# Reshaping a minibinder against a GreA/GreB C-terminal domain

The surface this binder covers combines hydrophobic side chains on strands and loops with a few charged and polar groups. It belongs to a transcription elongation factor GreA/GreB C-terminal domain-containing protein from Candidatus Wildermuthbacteria, and the binder meets it with three helices.

Target sequence: MEKVDNYTQNQSPVVDIGVKIEIEVNGEPQIWEIVGPGKSDILNGKISCTAPLIQCLLGRKRGEVVDSRIVGRSIKVTIRDILFSSGNMD

Starting binder, 70 residues: SEEERREAFDRLLEEIYRELKRRFEEYRKRNPGRDDPQTREIARLFKKIEKAKDRRERRRLIIKLIAVPN

The two are predicted to dock like this:
Amino acid sequence: MEKVDNYTQNQSPVVDIGVKIEIEVNGEPQIWEIVGPGKSDILNGKISCTAPLIQCLLGRKRGEVVDSRIVGRSIKVTIRDILFSSGNMD
Amino acid sequence: SEEERREAFDRLLEEIYRELKRRFEEYRKRNPGRDDPQTREIARLFKKIEKAKDRRERRRLIIKLIAVPN
């Protein structure tokens, strides 16, 4: 009963298309807005949901730590916060 | 120390950057003339990294590079 799953996705933010995530990559802060395929704008922080690193984060919640492998190297990503994007519709 | 961790991370990022750049250059060689938006965006990011003003900006940009679909 204390499990949080599908019931809390709409009420508790999870990493998904349409949110901004505040993360740390090996301690370095980043702010990414997750967008749909073909809508990326990497220099402005809009990252496609199809990116391998984002795929590892989908469905995760604030506070989770994810180890990802990039070109054979381990990169630690900490999800600091998940915010709904106010400009997502635009 | 914190400086040692930062230097180790910078070394890690440079290794990743070098490999991603190698892979992208191979991709461009095998796909000459490809001019889709994603390829242009990745090329622009590599150019920004090479022109970064300091190590903090370079680090920030390389982290964005690792978020790119490969």
């Amino acid at each position: 009963m204390e499990k949080v799953d599908n019931y809390t996705q709409n009420q508790s933010p999870v990493v998904d298309i349409g949110v901004k995530i505040e993360i740390e990559v090996n301690g370095e802060p980043q702010i990414w807005e997750i967008v749909g395929p073909g809508k990326s704008d990497i220099l402005n922080g809009k990252i496609s949901c199809t990116a391998p690193l984002i795929q590892c984060l989908l469905g995760r919640k604030r506070g989770e730590v994810v180890d990802s492998r990039i070109v054979g190297r381990s990169i630690k990503v900490t999800i600091r916060d998940i915010l709904f994007s106010s400009g997502n519709m635009d | 120390s914190e400086e040692e961790r930062r230097e180790a991370f910078d070394r890690l990022l440079e290794e990743i950057y070098r490999e991603l750049k190698r892979r992208f250059e191979e991709y461009r060689k095998r796909n000459p003339g490809r001019d889709d938006p994603q390829t242009r965006e990745i090329a622009r990011l590599f150019k920004k990294i090479e022109k970064a003003k300091d190590r903090r900006e370079r680090r920030r940009l390389i982290i964005k590079l690792i978020a790119v679909p490969n």

All structures and effects here come from computation, not experiment. Each design is compared with the working design, the best one so far.

## R23I

The predicted verdict on R23I is an impaired binder. In helix 1, the binder's R23 rests against V71 on a target loop, whereas the shorter isoleucine only grazes it. Reach may matter more here than hydrophobicity, and arginine stays.

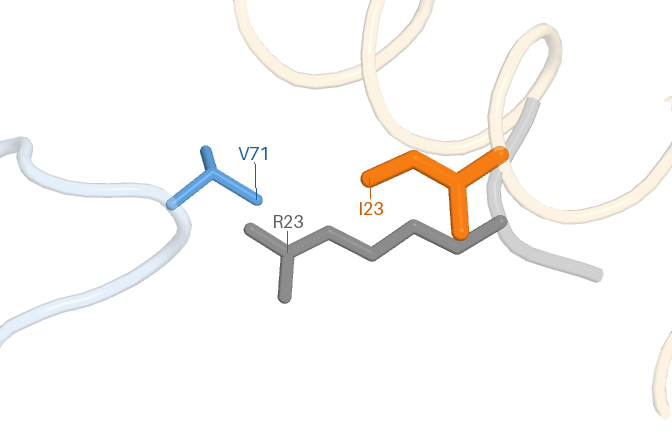
R23I beside target V71, with the old side chain gray, the new one orange and target residues blue. Each close-up shows one of several predicted models, with close polar atoms joined by dashes; only those that persist from model to model count as bonds in the text.

## R23V

Next is R23V, which is predicted to hurt binding badly. The complex can no longer be modelled reliably, so the new contacts are unknown. Valine is shorter still and favors helices less than arginine, and either property could contribute.

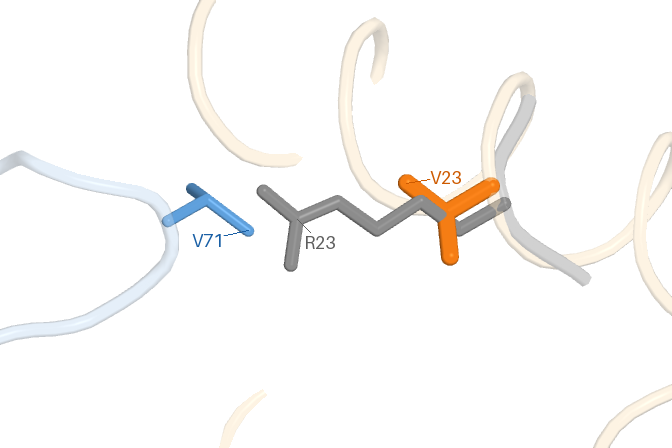
R23V near target V71.

## E15P+E19W+L20V

Versus the working design, E15P+E19W+L20V is probably a far weaker binder. In helix 1, E15 forms a salt bridge with target R73, while E19 and L20 touch target V71. The variant has no dependable modelled placement. Proline could disrupt the helix, but the three effects cannot be separated.

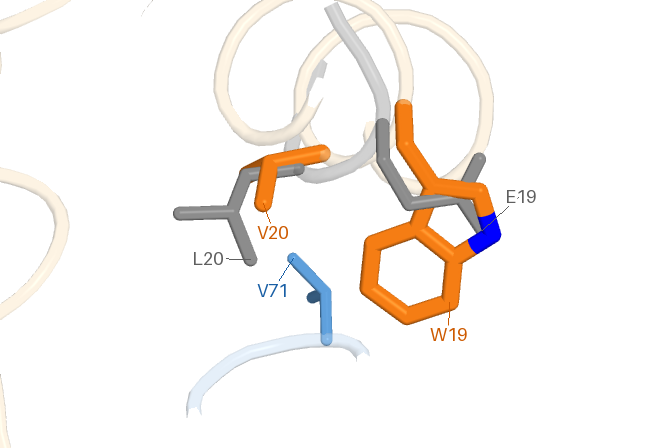
E19W and L20V near target V71, with the variant laid onto the earlier design's pose.

## E41L

For E41L, predicted binding holds steady. In helix 2, E41 hydrogen-bonds to target S40 and the backbone of target I42, but sits near the like charge of target D41. Leucine gives up those bonds and lies against target I42 and L43. Hydrophobic contact and relief from repulsion may offset the loss. With no net gain, glutamate stays.

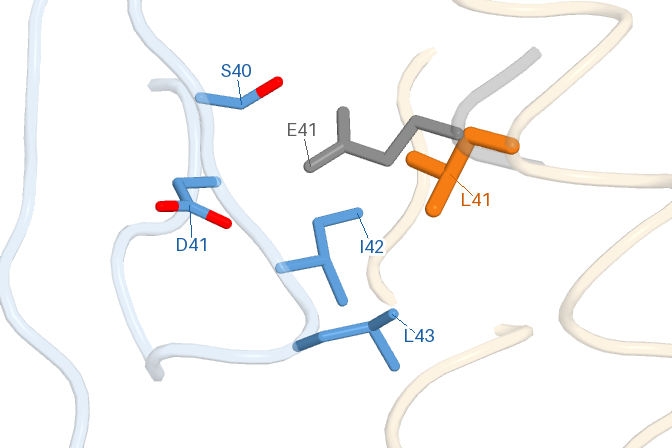
E41L with target S40, D41, I42 and L43.

## K29R+I62L

The computed verdict on K29R+I62L is an improved binder. Neither position, in helices 1 and 3 respectively, keeps steady contact with the target before or after. Elsewhere, the binder's R6 replaces its R59 as the salt-bridge partner of target E28, and its K64 meets target W32. The benefit may be indirect, and neither substitution can claim it alone. Both enter the working design.

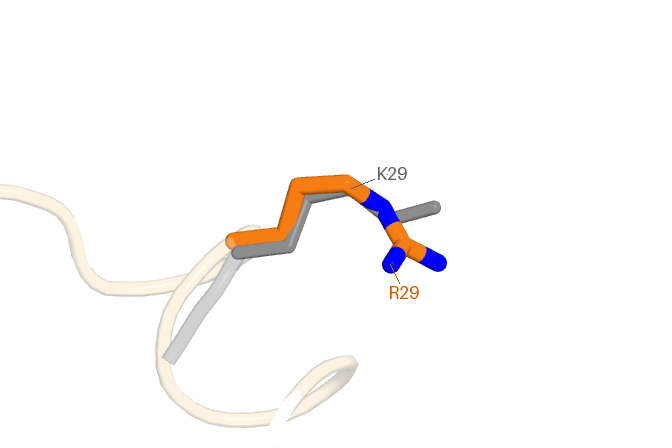
K29R, with no target residue close enough to be drawn.

## R23Y+K48G

Consider R23Y+K48G, which is expected to hurt binding. Tyrosine loses the contact R23 makes with target V71, and glycine, in helix 2, loses the one K48 makes with target L43. Glycine also tends to loosen helices. Either substitution could be responsible, and neither is kept.

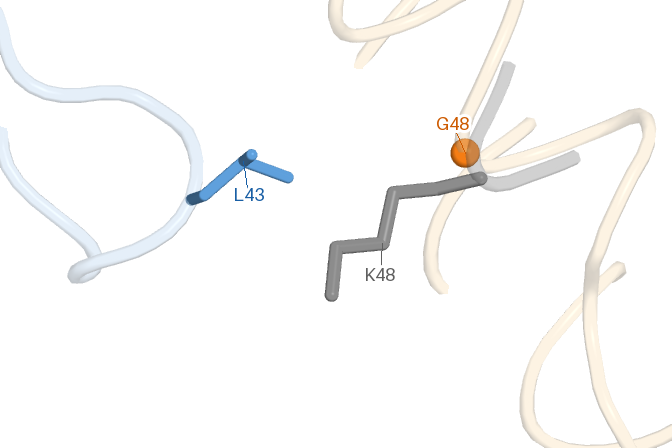
K48G beside target L43.

## Q38E+K48M+A67L

Against the working design, Q38E+K48M+A67L is predicted to be the stronger binder. Binder position 38 stays clear of the target. M48 keeps the contact with target L43, now with an uncharged side chain. In helix 3, A67 touches target W32 and I47, and leucine extends that reach to L53 and I54. Fuller coverage of this hydrophobic patch is a plausible explanation, though no substitution is isolated. All three are carried forward.

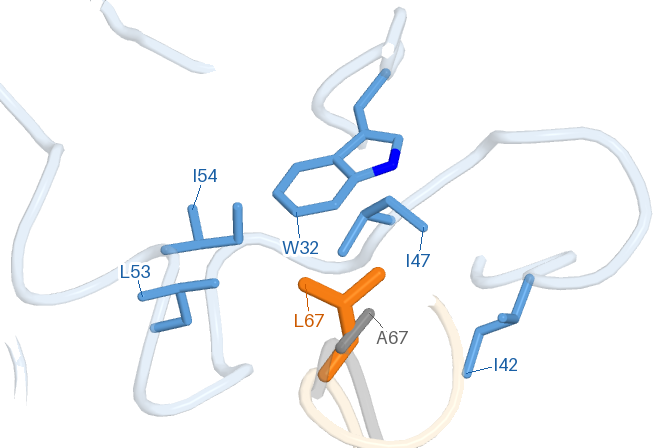
A67L among target W32, I42, I47, L53 and I54.

## R6Y+F9R

With R6Y+F9R, predicted binding is much lower. These helix 1 substitutions remove the arginine that pairs with target E28 and put a charge where phenylalanine covers target V25, N26 and E28. Either could be costly, but the modelled complex is too uncertain to tell. The pair is dropped.

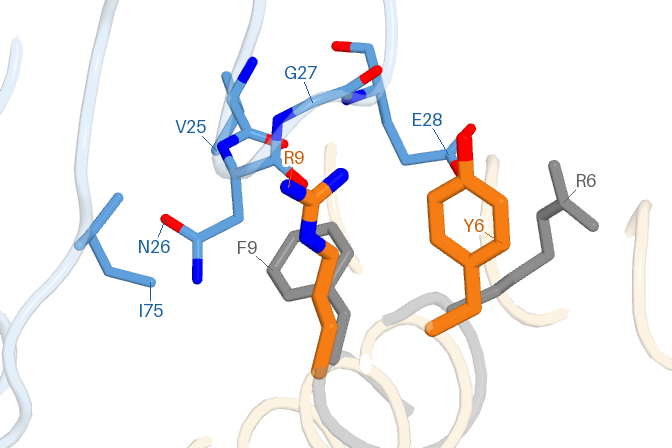
F9R and R6Y near target V25, N26, G27, E28 and I75, with the variant laid onto the earlier design's pose.

## I66A

For I66A, the modelled verdict is an improved binder. In helix 3, I66 leans on target L53 and I70, while alanine only brushes target I70 and I75. The binder's K64 gains a hydrogen bond to the backbone of target L43. Less bulk may let the helix settle more favorably, even as direct contact shrinks. I66A joins the working design.

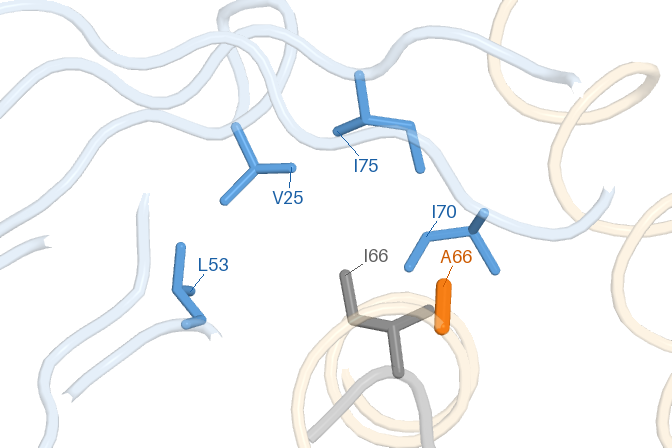
I66A with target V25, L53, I70 and I75.

## E41Q

Now take E41Q, which is predicted to hurt binding. By this stage, the binder's E41 hydrogen-bonds to target S40 and the backbone of target D41 and I42. Glutamine removes the charge conflict but bonds only to the backbone of S40 and I42. It may offer a poorer polar fit without leucine's hydrophobic compensation, although leucine was tried in an earlier background. Glutamate remains.

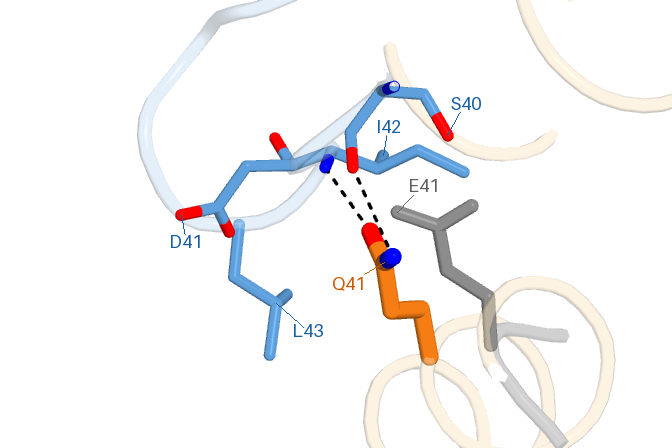
E41Q with target S40, D41, I42 and L43.

## F9L+R56E+L67A

Compared with the working design, F9L+R56E+L67A probably binds far more weakly. Leucine at binder position 9 keeps target N26 and E28 but loses V25. Alanine at 67 keeps target W32 and trades L53 for I47, while position 56, in helix 3, has no lasting contact either way. Shrinking two hydrophobic side chains may explain the drop, though their shares are unknown. None is kept.

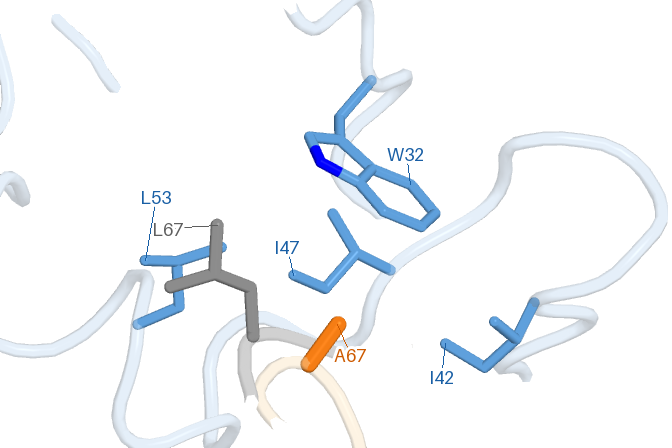
L67A with target W32, I42, I47 and L53, with the old binder laid onto the new pose.

## F9L+E41Q

For F9L+E41Q, computed binding is lower. The binder's L9 again misses target V25, and its Q41 bonds to target S40 and I42 but not to the D41 backbone. Since E41Q is unfavorable alone, this does not establish the cost of F9L. The working design stands.

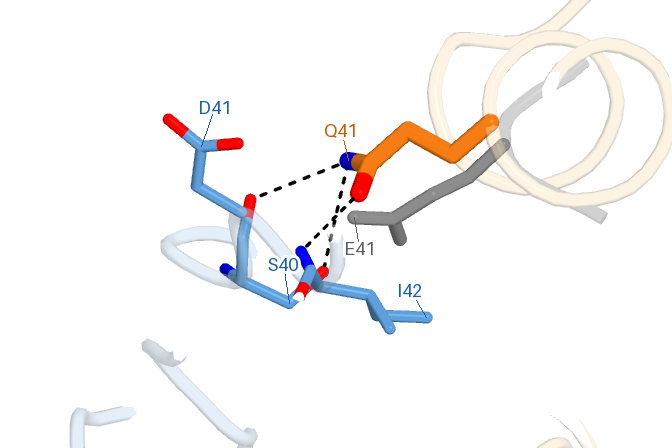
E41Q beside target S40, D41 and I42.

## L20Y+E41Q

The predicted verdict on L20Y+E41Q is a severely impaired binder. Where L20 sits against target V71, tyrosine only skims I70 and V71, and Q41 again lacks the bond to the target D41 backbone. The binder's E19 and R23 also lose V71, and its I16 loses target R73. The drop exceeds that of E41Q alone, pointing toward the tyrosine. Both are discarded.

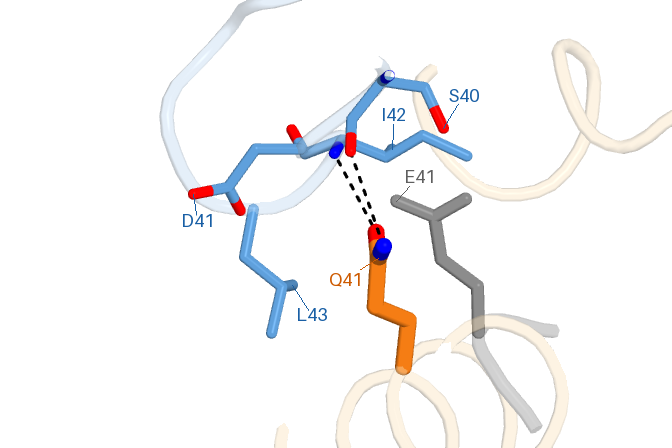
E41Q in this design, with target S40, D41, I42 and L43.

## E15L

Turning to E15L, it is expected to hurt binding greatly. Leucine still touches target R73 but cannot form glutamate's salt bridge, and the binder's K64 loses its bond to the target L43 backbone. The result suggests that R73 needs an opposite charge, and E15 stays.

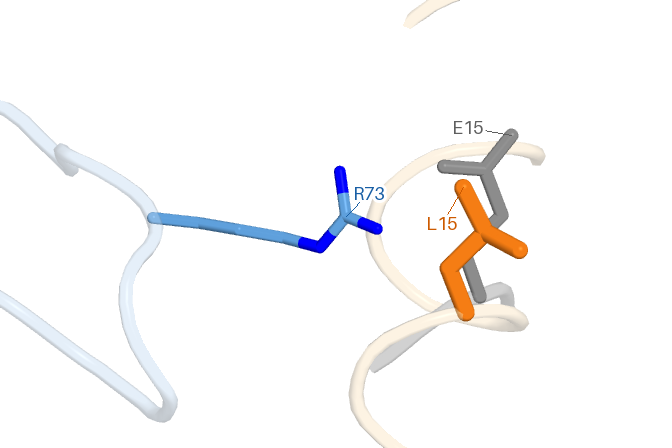
E15L beside target R73.

## L20Y

Versus the working design, L20Y is predicted to be much the weaker binder. Tyrosine contacts target I70 as well as V71, yet the binder's I16 loses target R73 and its R23 loses V71. The bulky ring may push neighboring helix 1 residues off the target. Leucine is retained.

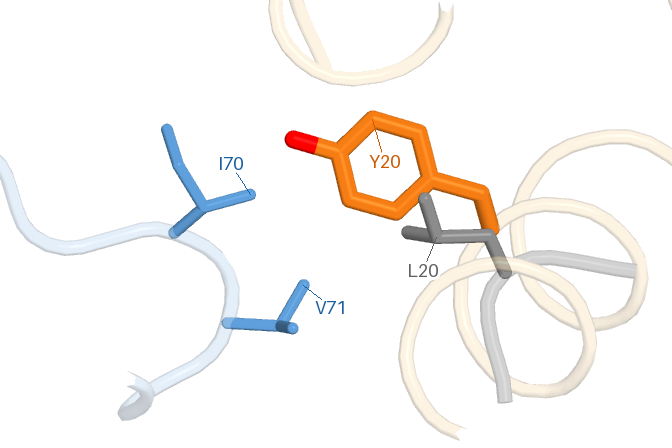
L20Y with target I70 and V71.

## L20Y+E41Q+R55P

For L20Y+E41Q+R55P, modelled binding is far lower. The binder's Y20 just grazes target I70 and V71, its I16 and R23 lose the same contacts as before, and its Q41 misses the target D41 backbone. Position 55 stays off the target, although proline could strain helix 3. L20Y alone suffices for a large drop, and the set is rejected.

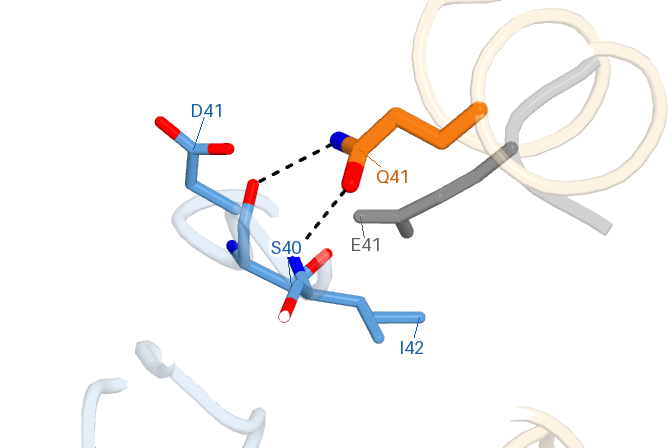
E41Q in this design, beside target S40, D41 and I42.

## L20Y+I42L

The computed verdict on L20Y+I42L is a greatly impaired binder. Binder position 42, in helix 2, makes no steady contact with either side chain. Y20 touches target V71, but the binder's E19 loses V71 and its I16 again loses target R73. I42L does not rescue the tyrosine, and neither is kept.

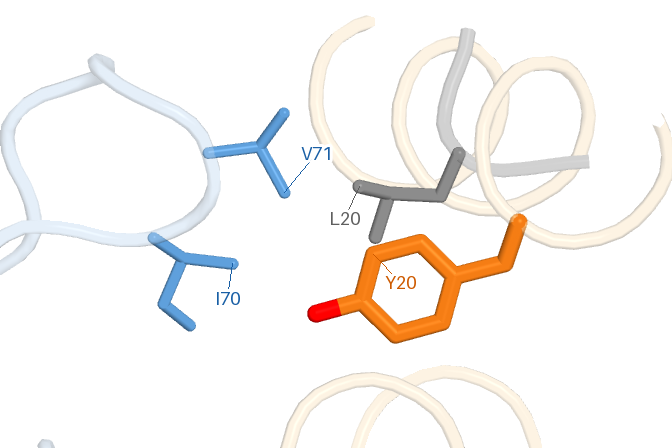
L20Y in this design, with target I70 and V71.

## The final design

The best design carries K29R+Q38E+K48M+I62L+I66A+A67L. It is predicted to bind far better than the start, with a confidently modelled interface.

Final sequence: SEEERREAFDRLLEEIYRELKRRFEEYRRRNPGRDDPETREIARLFKMIEKAKDRRERRRLLIKLALVPN

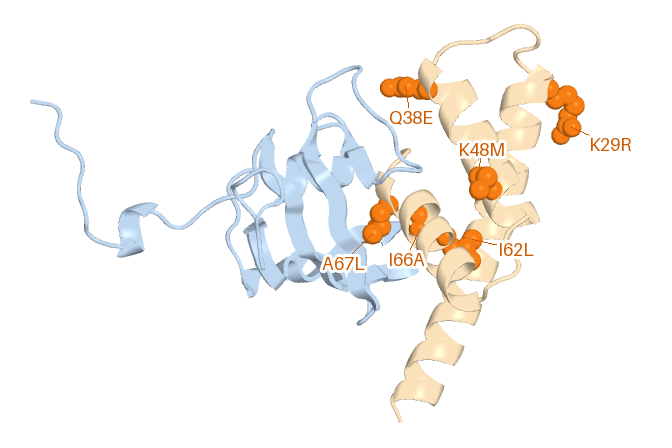
The final complex, with the target pale blue, the binder pale orange and side chains that differ from the start as orange spheres.

## What this target wants

On helix 1, the predictions favor glutamate at 15 to pair with target R73, and leucine at 20 and a long arginine at 23 against target V71, alongside I16 and E19. They also support keeping R6 opposite target E28 and F9 over target V25, though these were changed only in combinations.

On helix 2, glutamate at 41 suits the target's S40 to I42 loop despite the nearby negative charge, and leucine appears tolerated. Helix 3 favors a small residue at 66, with I63 covering target V25 and K64 bonding to the target backbone. Methionine at 48 against target L43 and leucine at 67 against target W32 and L53 are favored as part of a group.

The predictions argue against tyrosine at binder position 20, short branched side chains at 23, glutamine at 41 and losing the negative charge at 15.